Designing an antibody against a Flavobacterium limi DUF6913 protein

The target was a DUF6913 domain-containing protein from Flavobacterium limi: MFLNYLKDFFIKKTLKNNLLNVKKEVFTSNVQTIGLLIDESDFSYSKLIIDELILNGITPGNIKVVVYRNKFRDKEEYEFPTFTKKHIDWNGEIKLPFLTEFIETEFDLLISYYDVQKPTLKLITNQSKAKFKVGFASIDKNINRWMINTSLSNYKLFVFELFKYLKNIK

The starting antibody Fv, numbered sequentially along each chain, was: VH: EVKLQESGGGLVQPGGSLKLSCATSGFTKFIRNMYWVRQTPEKRLEWVAYIRSSGKRTYYPDTVKGRFTISRDNAKNTLYLQMSRLKSEDTAMYYCARVREGDADDYWGQGTTVTVSS VL: DIVLTQSPSSLSASLGDTITITCHASQNVNFFLSWYQQKPGNIPKLLIYKKKKAATGVPSRFSGSGSGTGFTLTISSLQPEDIATYYCQQYLEFPFTFGGGTKLEIK

Co-folded model of the target and the binder:
Amino acid sequence: MFLNYLKDFFIKKTLKNNLLNVKKEVFTSNVQTIGLLIDESDFSYSKLIIDELILNGITPGNIKVVVYRNKFRDKEEYEFPTFTKKHIDWNGEIKLPFLTEFIETEFDLLISYYDVQKPTLKLITNQSKAKFKVGFASIDKNINRWMINTSLSNYKLFVFELFKYLKNIK
Amino acid sequence: EVKLQESGGGLVQPGGSLKLSCATSGFTKFIRNMYWVRQTPEKRLEWVAYIRSSGKRTYYPDTVKGRFTISRDNAKNTLYLQMSRLKSEDTAMYYCARVREGDADDYWGQGTTVTVSS
Amino acid sequence: DIVLTQSPSSLSASLGDTITITCHASQNVNFFLSWYQQKPGNIPKLLIYKKKKAATGVPSRFSGSGSGTGFTLTISSLQPEDIATYYCQQYLEFPFTFGGGTKLEIK
């Protein structure tokens, strides 16, 4: 518990410094490649969101998913690459190759599917090299380029509003 | 076809240095993430360095951190391992390898032997 | 560091047998577990990745299974060319780690 407090403190400090130096980019593009960063600590929407993306014309192989959970349970089977707070070290460095690969990939779009501010998740969104970043309106407005005001459970509406917006930004 | 060929191994005294090279060919559009693995005389496999395709991020186990440096020259399709302050326990066959991405296979080179003894 | 413990360390079996090799991880490695085959005098060759997916050109008699911390490599219809040492490897987190190996001999 105390170690988690210290880790949160150092991650928040790193995130604050990164946000102060981030340039905002203005993009319009044909979206072909999508990164999905999703918090599944309570409910699992990954497959449902992927299905909605495919229905909107995204090729399944062009969608990369990473999942955050509060706990990494030894006997639980995870369908997607999954990380927790413990996988980010004290200086905000990431020790998971799949996660560093996710961050370095220049996706056309990053969907940050979490509606509760967690320093670990915000750090991943901030460090991502994606060309365009979208997330929930409840998250710090400096994290994502576009914010959608829906609930976590209303993934169909989220994806609908996302693609409506993408069609209008040219 | 991807091919990997290591070179630069040899006999060195404790405290010495060596620089290993790995020539790569057959990459399609992108240079991939790469790593070095060694196999000890006891046949144990040990990872020793990892580098992202961009060359900007590198990782090492504590056993070699500060002594080994992985680098790459993407224009020459070559991966390097600079080894310093070598110890007898660094004696091994050193392989370079391409890291698996998605469903693509990984590839290993033929290896180069490093022997650290007085 | 994630420790991988292979069992058995060595195994002797007959042609046509089905054998299993186990790999226990000290922590959940998700599906980031691979199996390698190293024939005598050769370099390691990938057999299985993502705990159960066969690499290109791997015969169907090789299969992987398991979850989280417990993984199994199964070789059915054992052939003479299967004489090798088999290693598991986790690639979830740094440092990457390997099991100690399982040496397979055919009677």
């Amino acid at each position: 518990m105390f170690l988690n407090y210290l880790k949160d403190f150092f991650i928040k400090k790193t995130l604050k410094n990164n946000l102060l130096n981030v340039k905002k980019e203005v993009f319009t593009s044909n979206v072909q490649t999508i990164g999905l960063l999703i918090d599944e600590s309570d409910f699992s929407y990954s497959k449902l969101i992927i299905d909605e993306l495919i229905l909107n014309g995204i090729t399944p192989g062009n969608i990369k998913v990473v999942v955050y959970r509060n706990k990494f349970r030894d006997k639980e089977e995870y369908e997607f690459p999954t990380f927790t707070k413990k996988h980010i070290d004290w200086n905000g460095e990431i020790k998971l190759p799949f996660l560093t690969e996710f961050i370095e990939t220049e996706f056309d779009l990053l969907i940050s599917y979490y509606d509760v501010q967690k320093p670990t998740l915000k750090l991943i969104t901030n460090q991502s090299k994606a060309k365009f970043k979208v997330g929930f309106a409840s998250i710090d407005k400096n994290i994502n380029r576009w914010m959608i005001n829906t609930s976590l459970s209303n993934y169909k509406l989220f994806v609908f509003e996302l693609f409506k917006y993408l069609k209008n930004i040219k | 076809e991807v091919k990997l060929q290591e070179s630069g191994g040899g006999l060195v005294q404790p405290g010495g240095s060596l620089k290993l090279s790995c020539a790569t060919s057959g990459f399609t559009k992108f240079i991939r993430n790469m790593y070095w693995v060694r196999q000890t005389p006891e046949k144990r496999l040990e990872w020793v360095a990892y580098i992202r395709s961009s060359g900007k991020r590198t990782y090492y186990p504590d056993t070699v951190k500060g002594r080994f440096t992985i680098s790459r020259d993407n224009a020459k399709n070559t991966l390097y391992l600079q080894m310093s302050r070598l110890k007898s326990e660094d004696t091994a066959m050193y392989y370079c390898a391409r890291v698996r991405e998605g469903d693509a296979d990984d590839y290993w080179g033929q290896g180069t032997t490093v022997t650290v003894s007085s | 560091d994630i420790v991988l413990t292979q069992s058995p360390s060595s195994l002797s079996a007959s042609l046509g047998d089905t054998i299993t090799i186990t790999c226990h991880a000290s922590q959940n490695v998700n599906f980031f577990l691979s199996w390698y085959q190293q024939k005598p005098g050769n370099i390691p060759k990938l057999l299985i990745y993502k705990k159960k997916k066969a690499a290109t050109g791997v015969p169907s008699r090789f299969s992987g299974s398991g979850s989280g911390t417990g993984f199994t490599l199964t070789i059915s219809s054992l052939q003479p060319e299967d004489i090798a040492t088999y290693y598991c490897q986790q690639y979830l987190e740094f440092p990457f780690t390997f099991g100690g190996g399982t040496k397979l001999e055919i009677k």

All structures and changes in binding described here were predicted, not measured.

Step 1. Heavy R52P and light Y91A were tried together, and modelled binding dropped. Heavy Arg52 had lain against the target's Thr100, Glu101 and Glu104, whereas proline reached only Glu104, which also gained a hydrogen bond from heavy Ser54. Light position 91 grazed target Pro97 as either residue. Losing a long, positive side chain beside the glutamates may have hurt, but the two substitutions could not be judged separately.

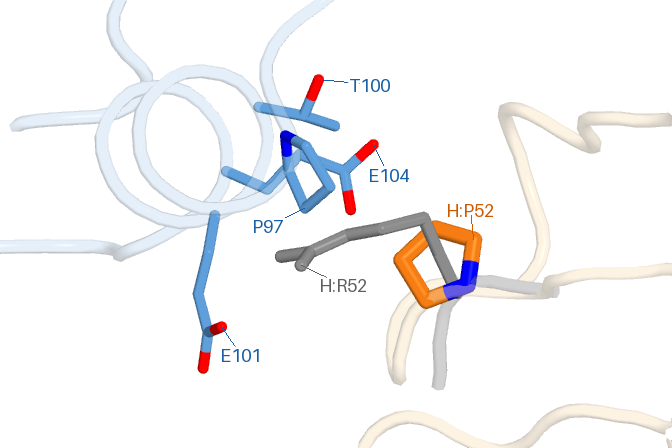
Heavy R52P near target Pro97, Thr100, Glu101 and Glu104, with the old side chain gray, the new one orange and target residues blue. Each close-up shows one of several predicted models, with close polar atoms joined by dashes; the text goes by what most predictions agree on, which may be fewer bonds.

Step 2. The heavy E101Q variant kept about the predicted strength of the reference, still the starting design. Heavy Glu101 had sat near the target's own Glu101, a pairing of like charges. Glutamine removed that pairing but found no lasting partner, while light Glu93 gained a hydrogen bond to target His87. The repulsion apparently cost little, and the substitution was not kept.

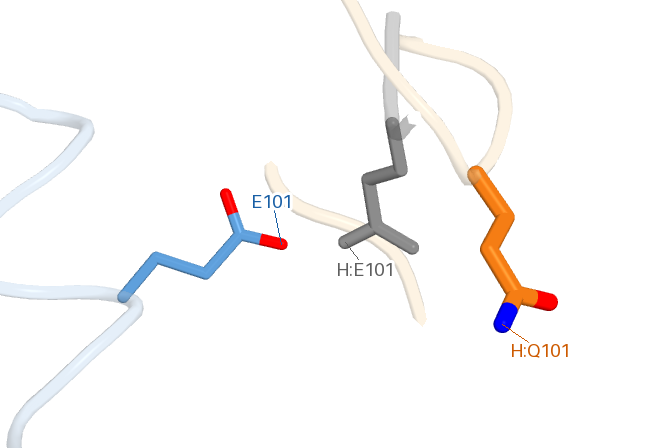
Heavy E101Q beside target Glu101.

Step 3. With light F32I, predicted engagement with the target faded sharply. Light Phe32 had rested against target Pro81 and Phe98, and the isoleucine variant could not be placed reliably on the target. A flat aromatic ring suits both proline and phenylalanine neighbors, and a shorter, branched side chain probably could not cover the same surface.

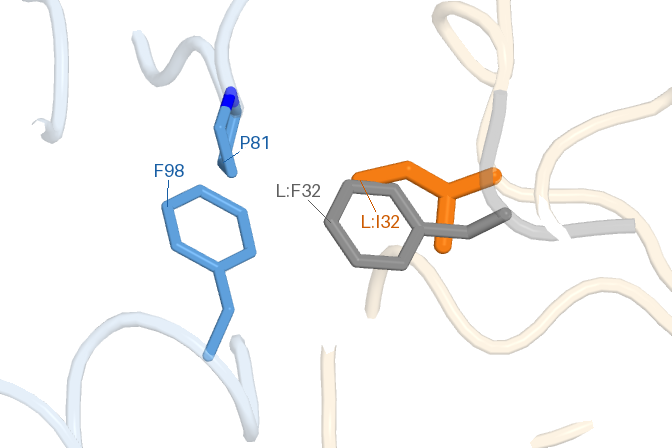
Light F32I with target Pro81 and Phe98.

Step 4. For the variant with light N30V and light L92K, the computed strength of binding shrank greatly. Light Asn30 had touched target Tyr78, and light Leu92 had nestled against target Leu96 and Phe98. No dependable bound structure emerged. A charged lysine would plausibly sit badly among those oily residues, though the loss of the amide at position 30 could also have mattered.

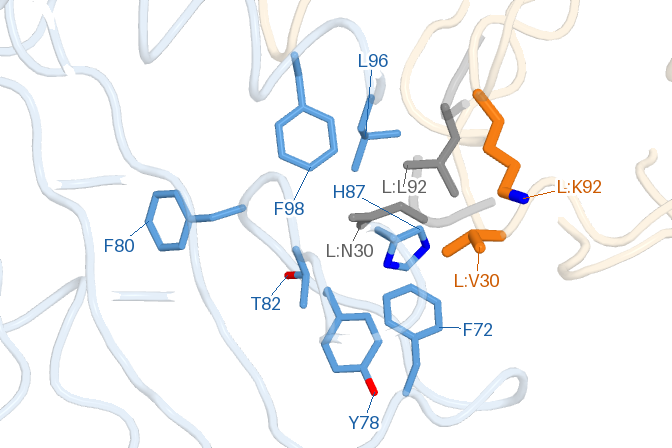
Light L92K and N30V with target Phe72, Tyr78, Phe80, Thr82, His87, Leu96 and Phe98.

Step 5. According to the prediction, light F31R made the binder worse at holding the target. Light Phe31 had leaned on target Phe80 and Pro81, and with arginine the binding position became uncertain. Although target glutamates lay nearby, this spot seemed to prefer a nonpolar ring to a flexible positive charge.

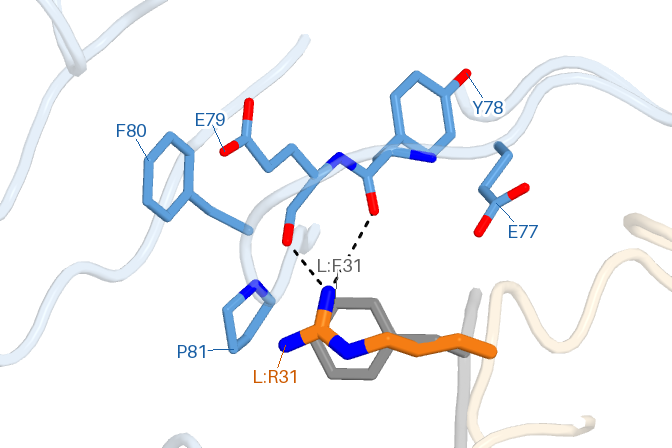
Light F31R beside the target stretch from Glu77 to Pro81.

Step 6. Light Y91L was tried next, and modelled binding fell steeply. Light Tyr91 had only brushed target Pro97, yet the leucine variant had no trustworthy placement. So faint a contact did not explain the loss. The tyrosine may have helped shape the antibody's own loops.

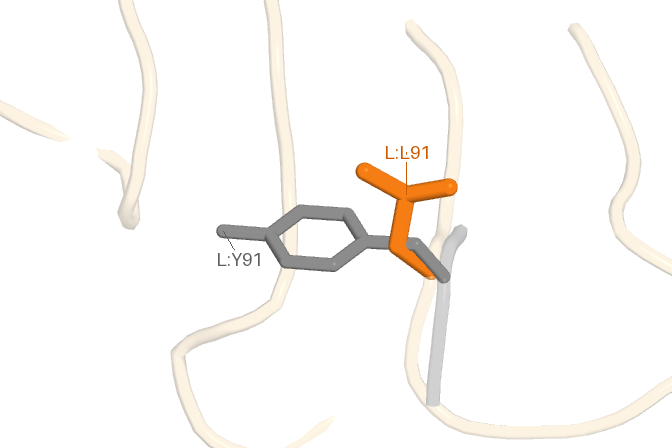
Light Y91L, with no target residue close enough to be drawn.

Step 7. The interaction made by the light L92V variant was predicted to be much weaker than that of the reference. The contacts of light Leu92 with target Leu96 and Phe98 gave way to an unsettled complex. Valine is also hydrophobic, but it is shorter and branches next to the backbone, which suggested that this position needed reach as well as a nonpolar surface.

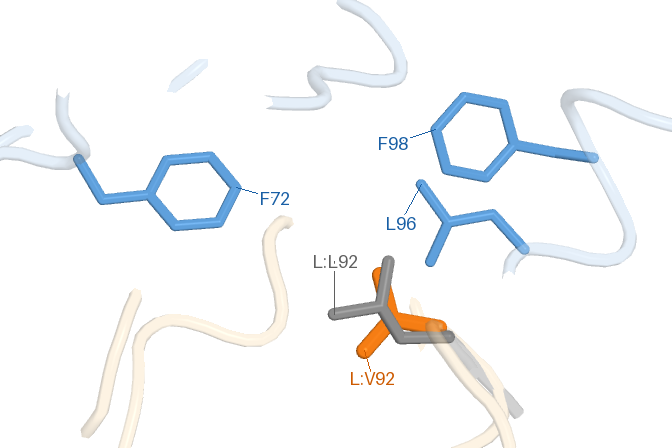
Light L92V with target Phe72, Leu96 and Phe98.

Step 8. With light F32L and light F94G together, predicted engagement declined severely. The pair removed the ring that met target Pro81 and Phe98 and the ring that met target Lys95 and Pro97. Light Phe94 had also formed a backbone-to-backbone hydrogen bond with Lys95, which a flexible glycine might hold less well. The variant's placement was unreliable, and either substitution could have been responsible.

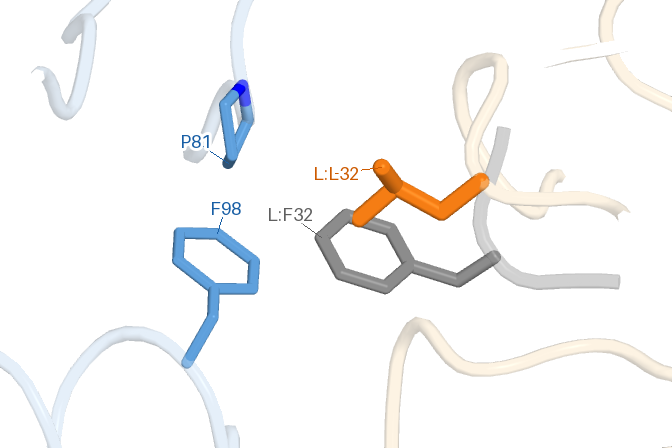
Light F32L with target Pro81 and Phe98.

Step 9. For the light N30Q variant, the computed strength of binding grew greatly. Light Asn30 had reached only target Tyr78. Glutamine kept that contact, added Phe72 and Thr82, and hydrogen-bonded to the backbone of Thr82, while light Asn28 also came against Tyr78. The extra methylene probably carried the amide far enough to meet the target's main chain. This variant became the reference.

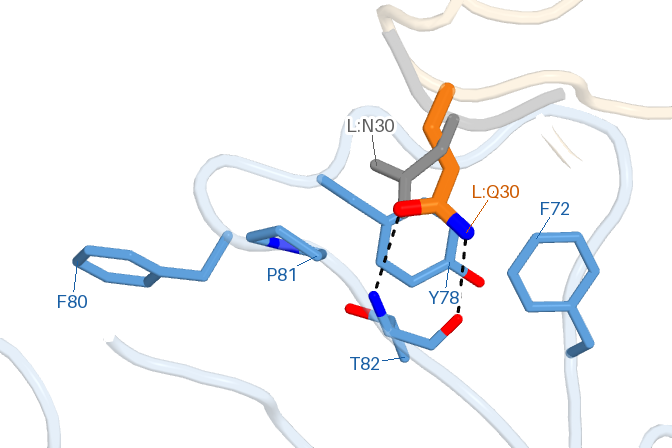
Light N30Q with target Phe72, Tyr78, Phe80, Pro81 and Thr82.

Step 10. According to the prediction, light F32L with light Y91V made the binder far worse at holding the target. Leucine at 32 lost target Pro81 and only skimmed Phe98, while valine at 91 grazed Pro97 much as tyrosine had. The thinner contact at 32 was the visible change, but replacing either aromatic residue alone had already been costly, so both may have contributed.

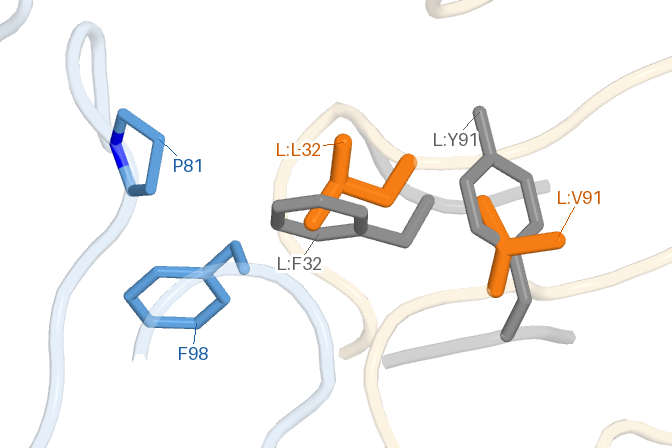
Light F32L and Y91V with target Pro81 and Phe98.

Step 11. Heavy R52K and light L92Y were tried together, and modelled binding rose. In the reference, heavy Arg52 had touched target Thr100 and formed a salt bridge with Glu104. Lysine kept that bridge, added one to target Glu101 and hydrogen-bonded to Thr100. Light Tyr92 retained leucine's contacts with target Leu96 and Phe98, extended to Phe72 and His87, and hydrogen-bonded to His87 and the Thr82 backbone. Elsewhere, heavy Asn33 gained a hydrogen bond to target Glu101, and light Gln30 reached Pro81 and the Phe80 backbone. Light Asn28 lost its hydrogen bonds to the backbone of target Arg73, Asp74 and Glu76. Both substitutions looked well suited, one placing a charge between acids and the other offering a long ring with a polar tip, but neither was tested alone. Both were carried into the new reference.

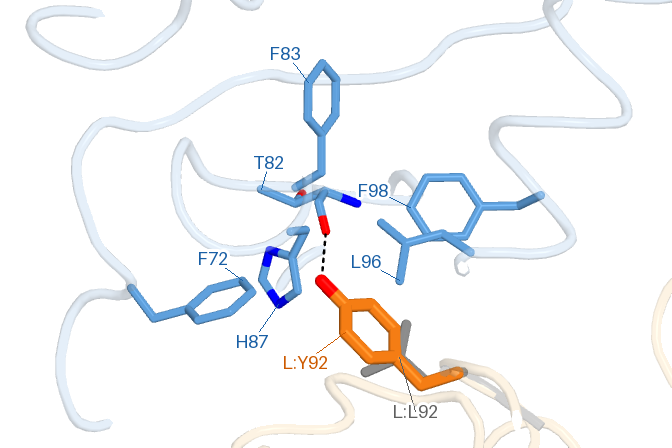
Light L92Y with target Phe72, Thr82, Phe83, His87, Leu96 and Phe98.

Step 12. The interaction made by the variant with heavy E101V and heavy G102F lost predicted strength against the reference. Neither original residue had a stable target contact at this stage. The valine now met target Pro97 and Phe98, and the phenylalanine met Phe98 and Glu101. However, target Glu101 lost its hydrogen bond with heavy Asn33 and its salt bridge with heavy Lys52. The added nonpolar contact apparently did not repay the loss of those polar partners.

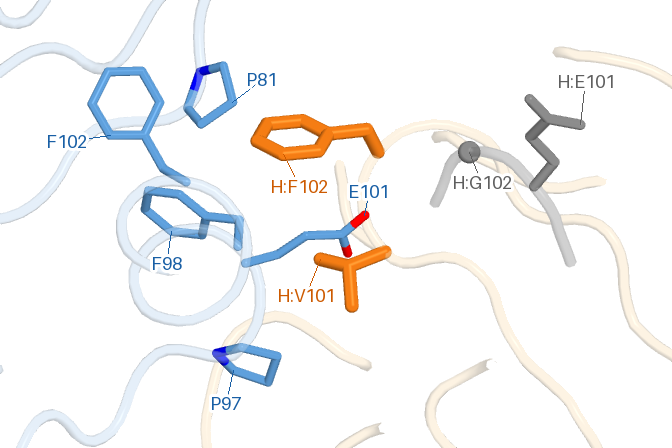
Heavy G102F and E101V with target Pro81, Pro97, Phe98, Glu101 and Phe102, the old binder laid onto the new pose.

Step 13. With light N28M and light F94Y, predicted engagement remained about steady. Methionine touched target Phe72 as asparagine had, and tyrosine preserved the contacts with Lys95 and Pro97, including the backbone hydrogen bond. Heavy Arg57 settled against target Thr100 and Glu104, while heavy Lys52 lost its hydrogen bond to Thr100. The new side chains seemed to do the same jobs as the old, and the reference stayed.

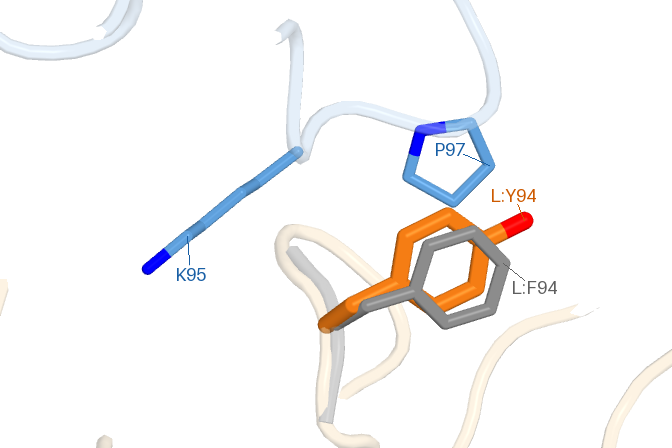
Light F94Y with target Lys95 and Pro97.

Step 14. For the variant with heavy E101V and light F32L, the computed strength of binding shrank drastically. The valine made no lasting target contact, and the leucine kept target Phe98 but lost Pro81. Light Gln30 also lost its hydrogen bond to the Phe80 backbone, although light Glu93 gained contact with target Leu96. This fitted the earlier signs that position 32 needed its ring, without ruling out a cost from the valine.

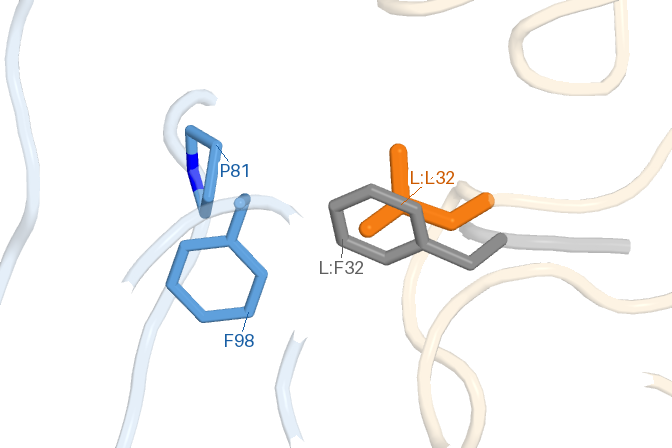
Light F32L with target Pro81 and Phe98.

Step 15. According to the prediction, heavy G102F alone left the binder about as good at holding the target as before. Glycine had made no regular contact, and the ring now rested against target Lys64, a different partner from those in step 12. That earlier loss therefore probably came from heavy E101V or from the combination. The substitution was not kept.

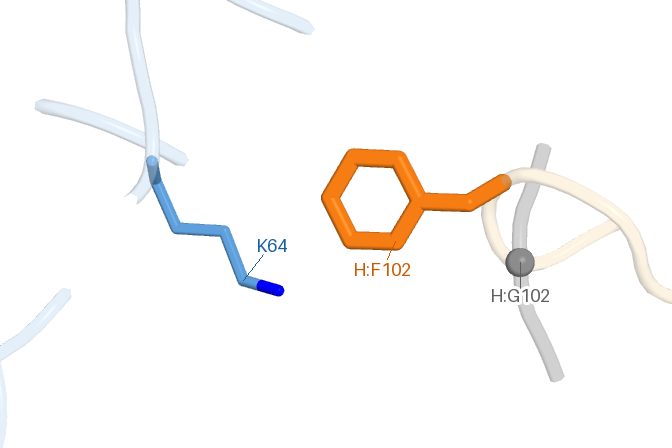
Heavy G102F beside target Lys64.

Step 16. Heavy I31L and heavy S53T were tried together, and modelled binding held roughly steady. Neither position had a persistent target contact before or after, and the only gain was heavy Lys52 lying against target Thr100. Conservative changes away from the contact surface apparently mattered little, and the reference was unchanged.

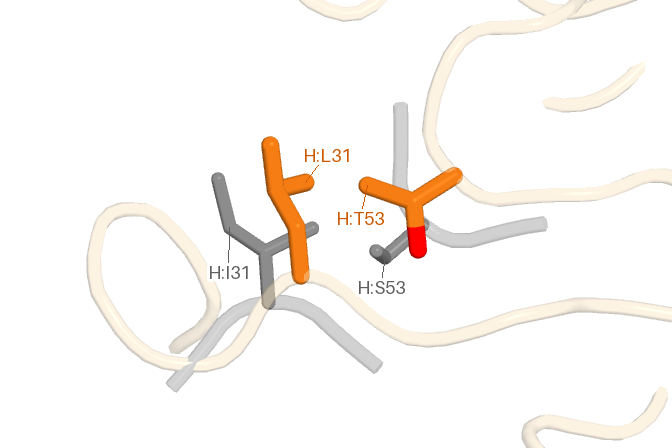
Heavy I31L and S53T, with no target residue close enough to be drawn.

The best design overall came from step 11 and carried light N30Q, heavy R52K and light L92Y. It was predicted to bind far better than the start, with a confidently modelled interface.

Its sequence was: VH: EVKLQESGGGLVQPGGSLKLSCATSGFTKFIRNMYWVRQTPEKRLEWVAYIKSSGKRTYYPDTVKGRFTISRDNAKNTLYLQMSRLKSEDTAMYYCARVREGDADDYWGQGTTVTVSS VL: DIVLTQSPSSLSASLGDTITITCHASQNVQFFLSWYQQKPGNIPKLLIYKKKKAATGVPSRFSGSGSGTGFTLTISSLQPEDIATYYCQQYYEFPFTFGGGTKLEIK

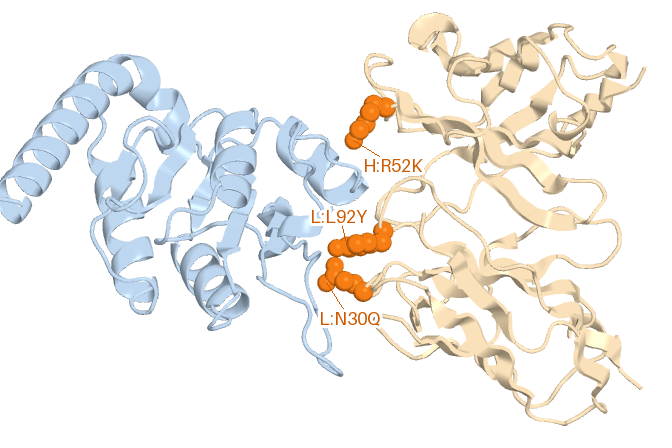
The whole final complex, with the target pale blue, the binder pale orange and the side chains that differ from the start as orange spheres.

Against this target, the predictions favored aromatic light-chain residues over its nonpolar patches: Phe31 against Tyr78, Phe80 and Pro81, Phe32 across Pro81 and Phe98, and Phe94 or Tyr94 against Lys95 and Pro97, with light Phe96 also meeting Pro97. Light position 30 did best as glutamine, long enough to hydrogen-bond to the target backbone at Phe80 and Thr82. This was the only gain traced to a single substitution. Light position 92 appeared to need a long, largely nonpolar side chain, and tyrosine there joined contact with Leu96 and Phe98 to hydrogen bonds with Thr82 and His87.

Around that core, the favored design matched the target's acids with positive or polar partners: heavy Lys52 with Glu101 and Glu104, heavy Asn33 with Glu101, heavy Arg57 with Glu104, and light Lys51 with Glu77. The predictions argued against aliphatic replacements for light Phe32 or Tyr91, arginine at light 31, valine at light 92, and added heavy-chain bulk that cost target Glu101 its polar partners.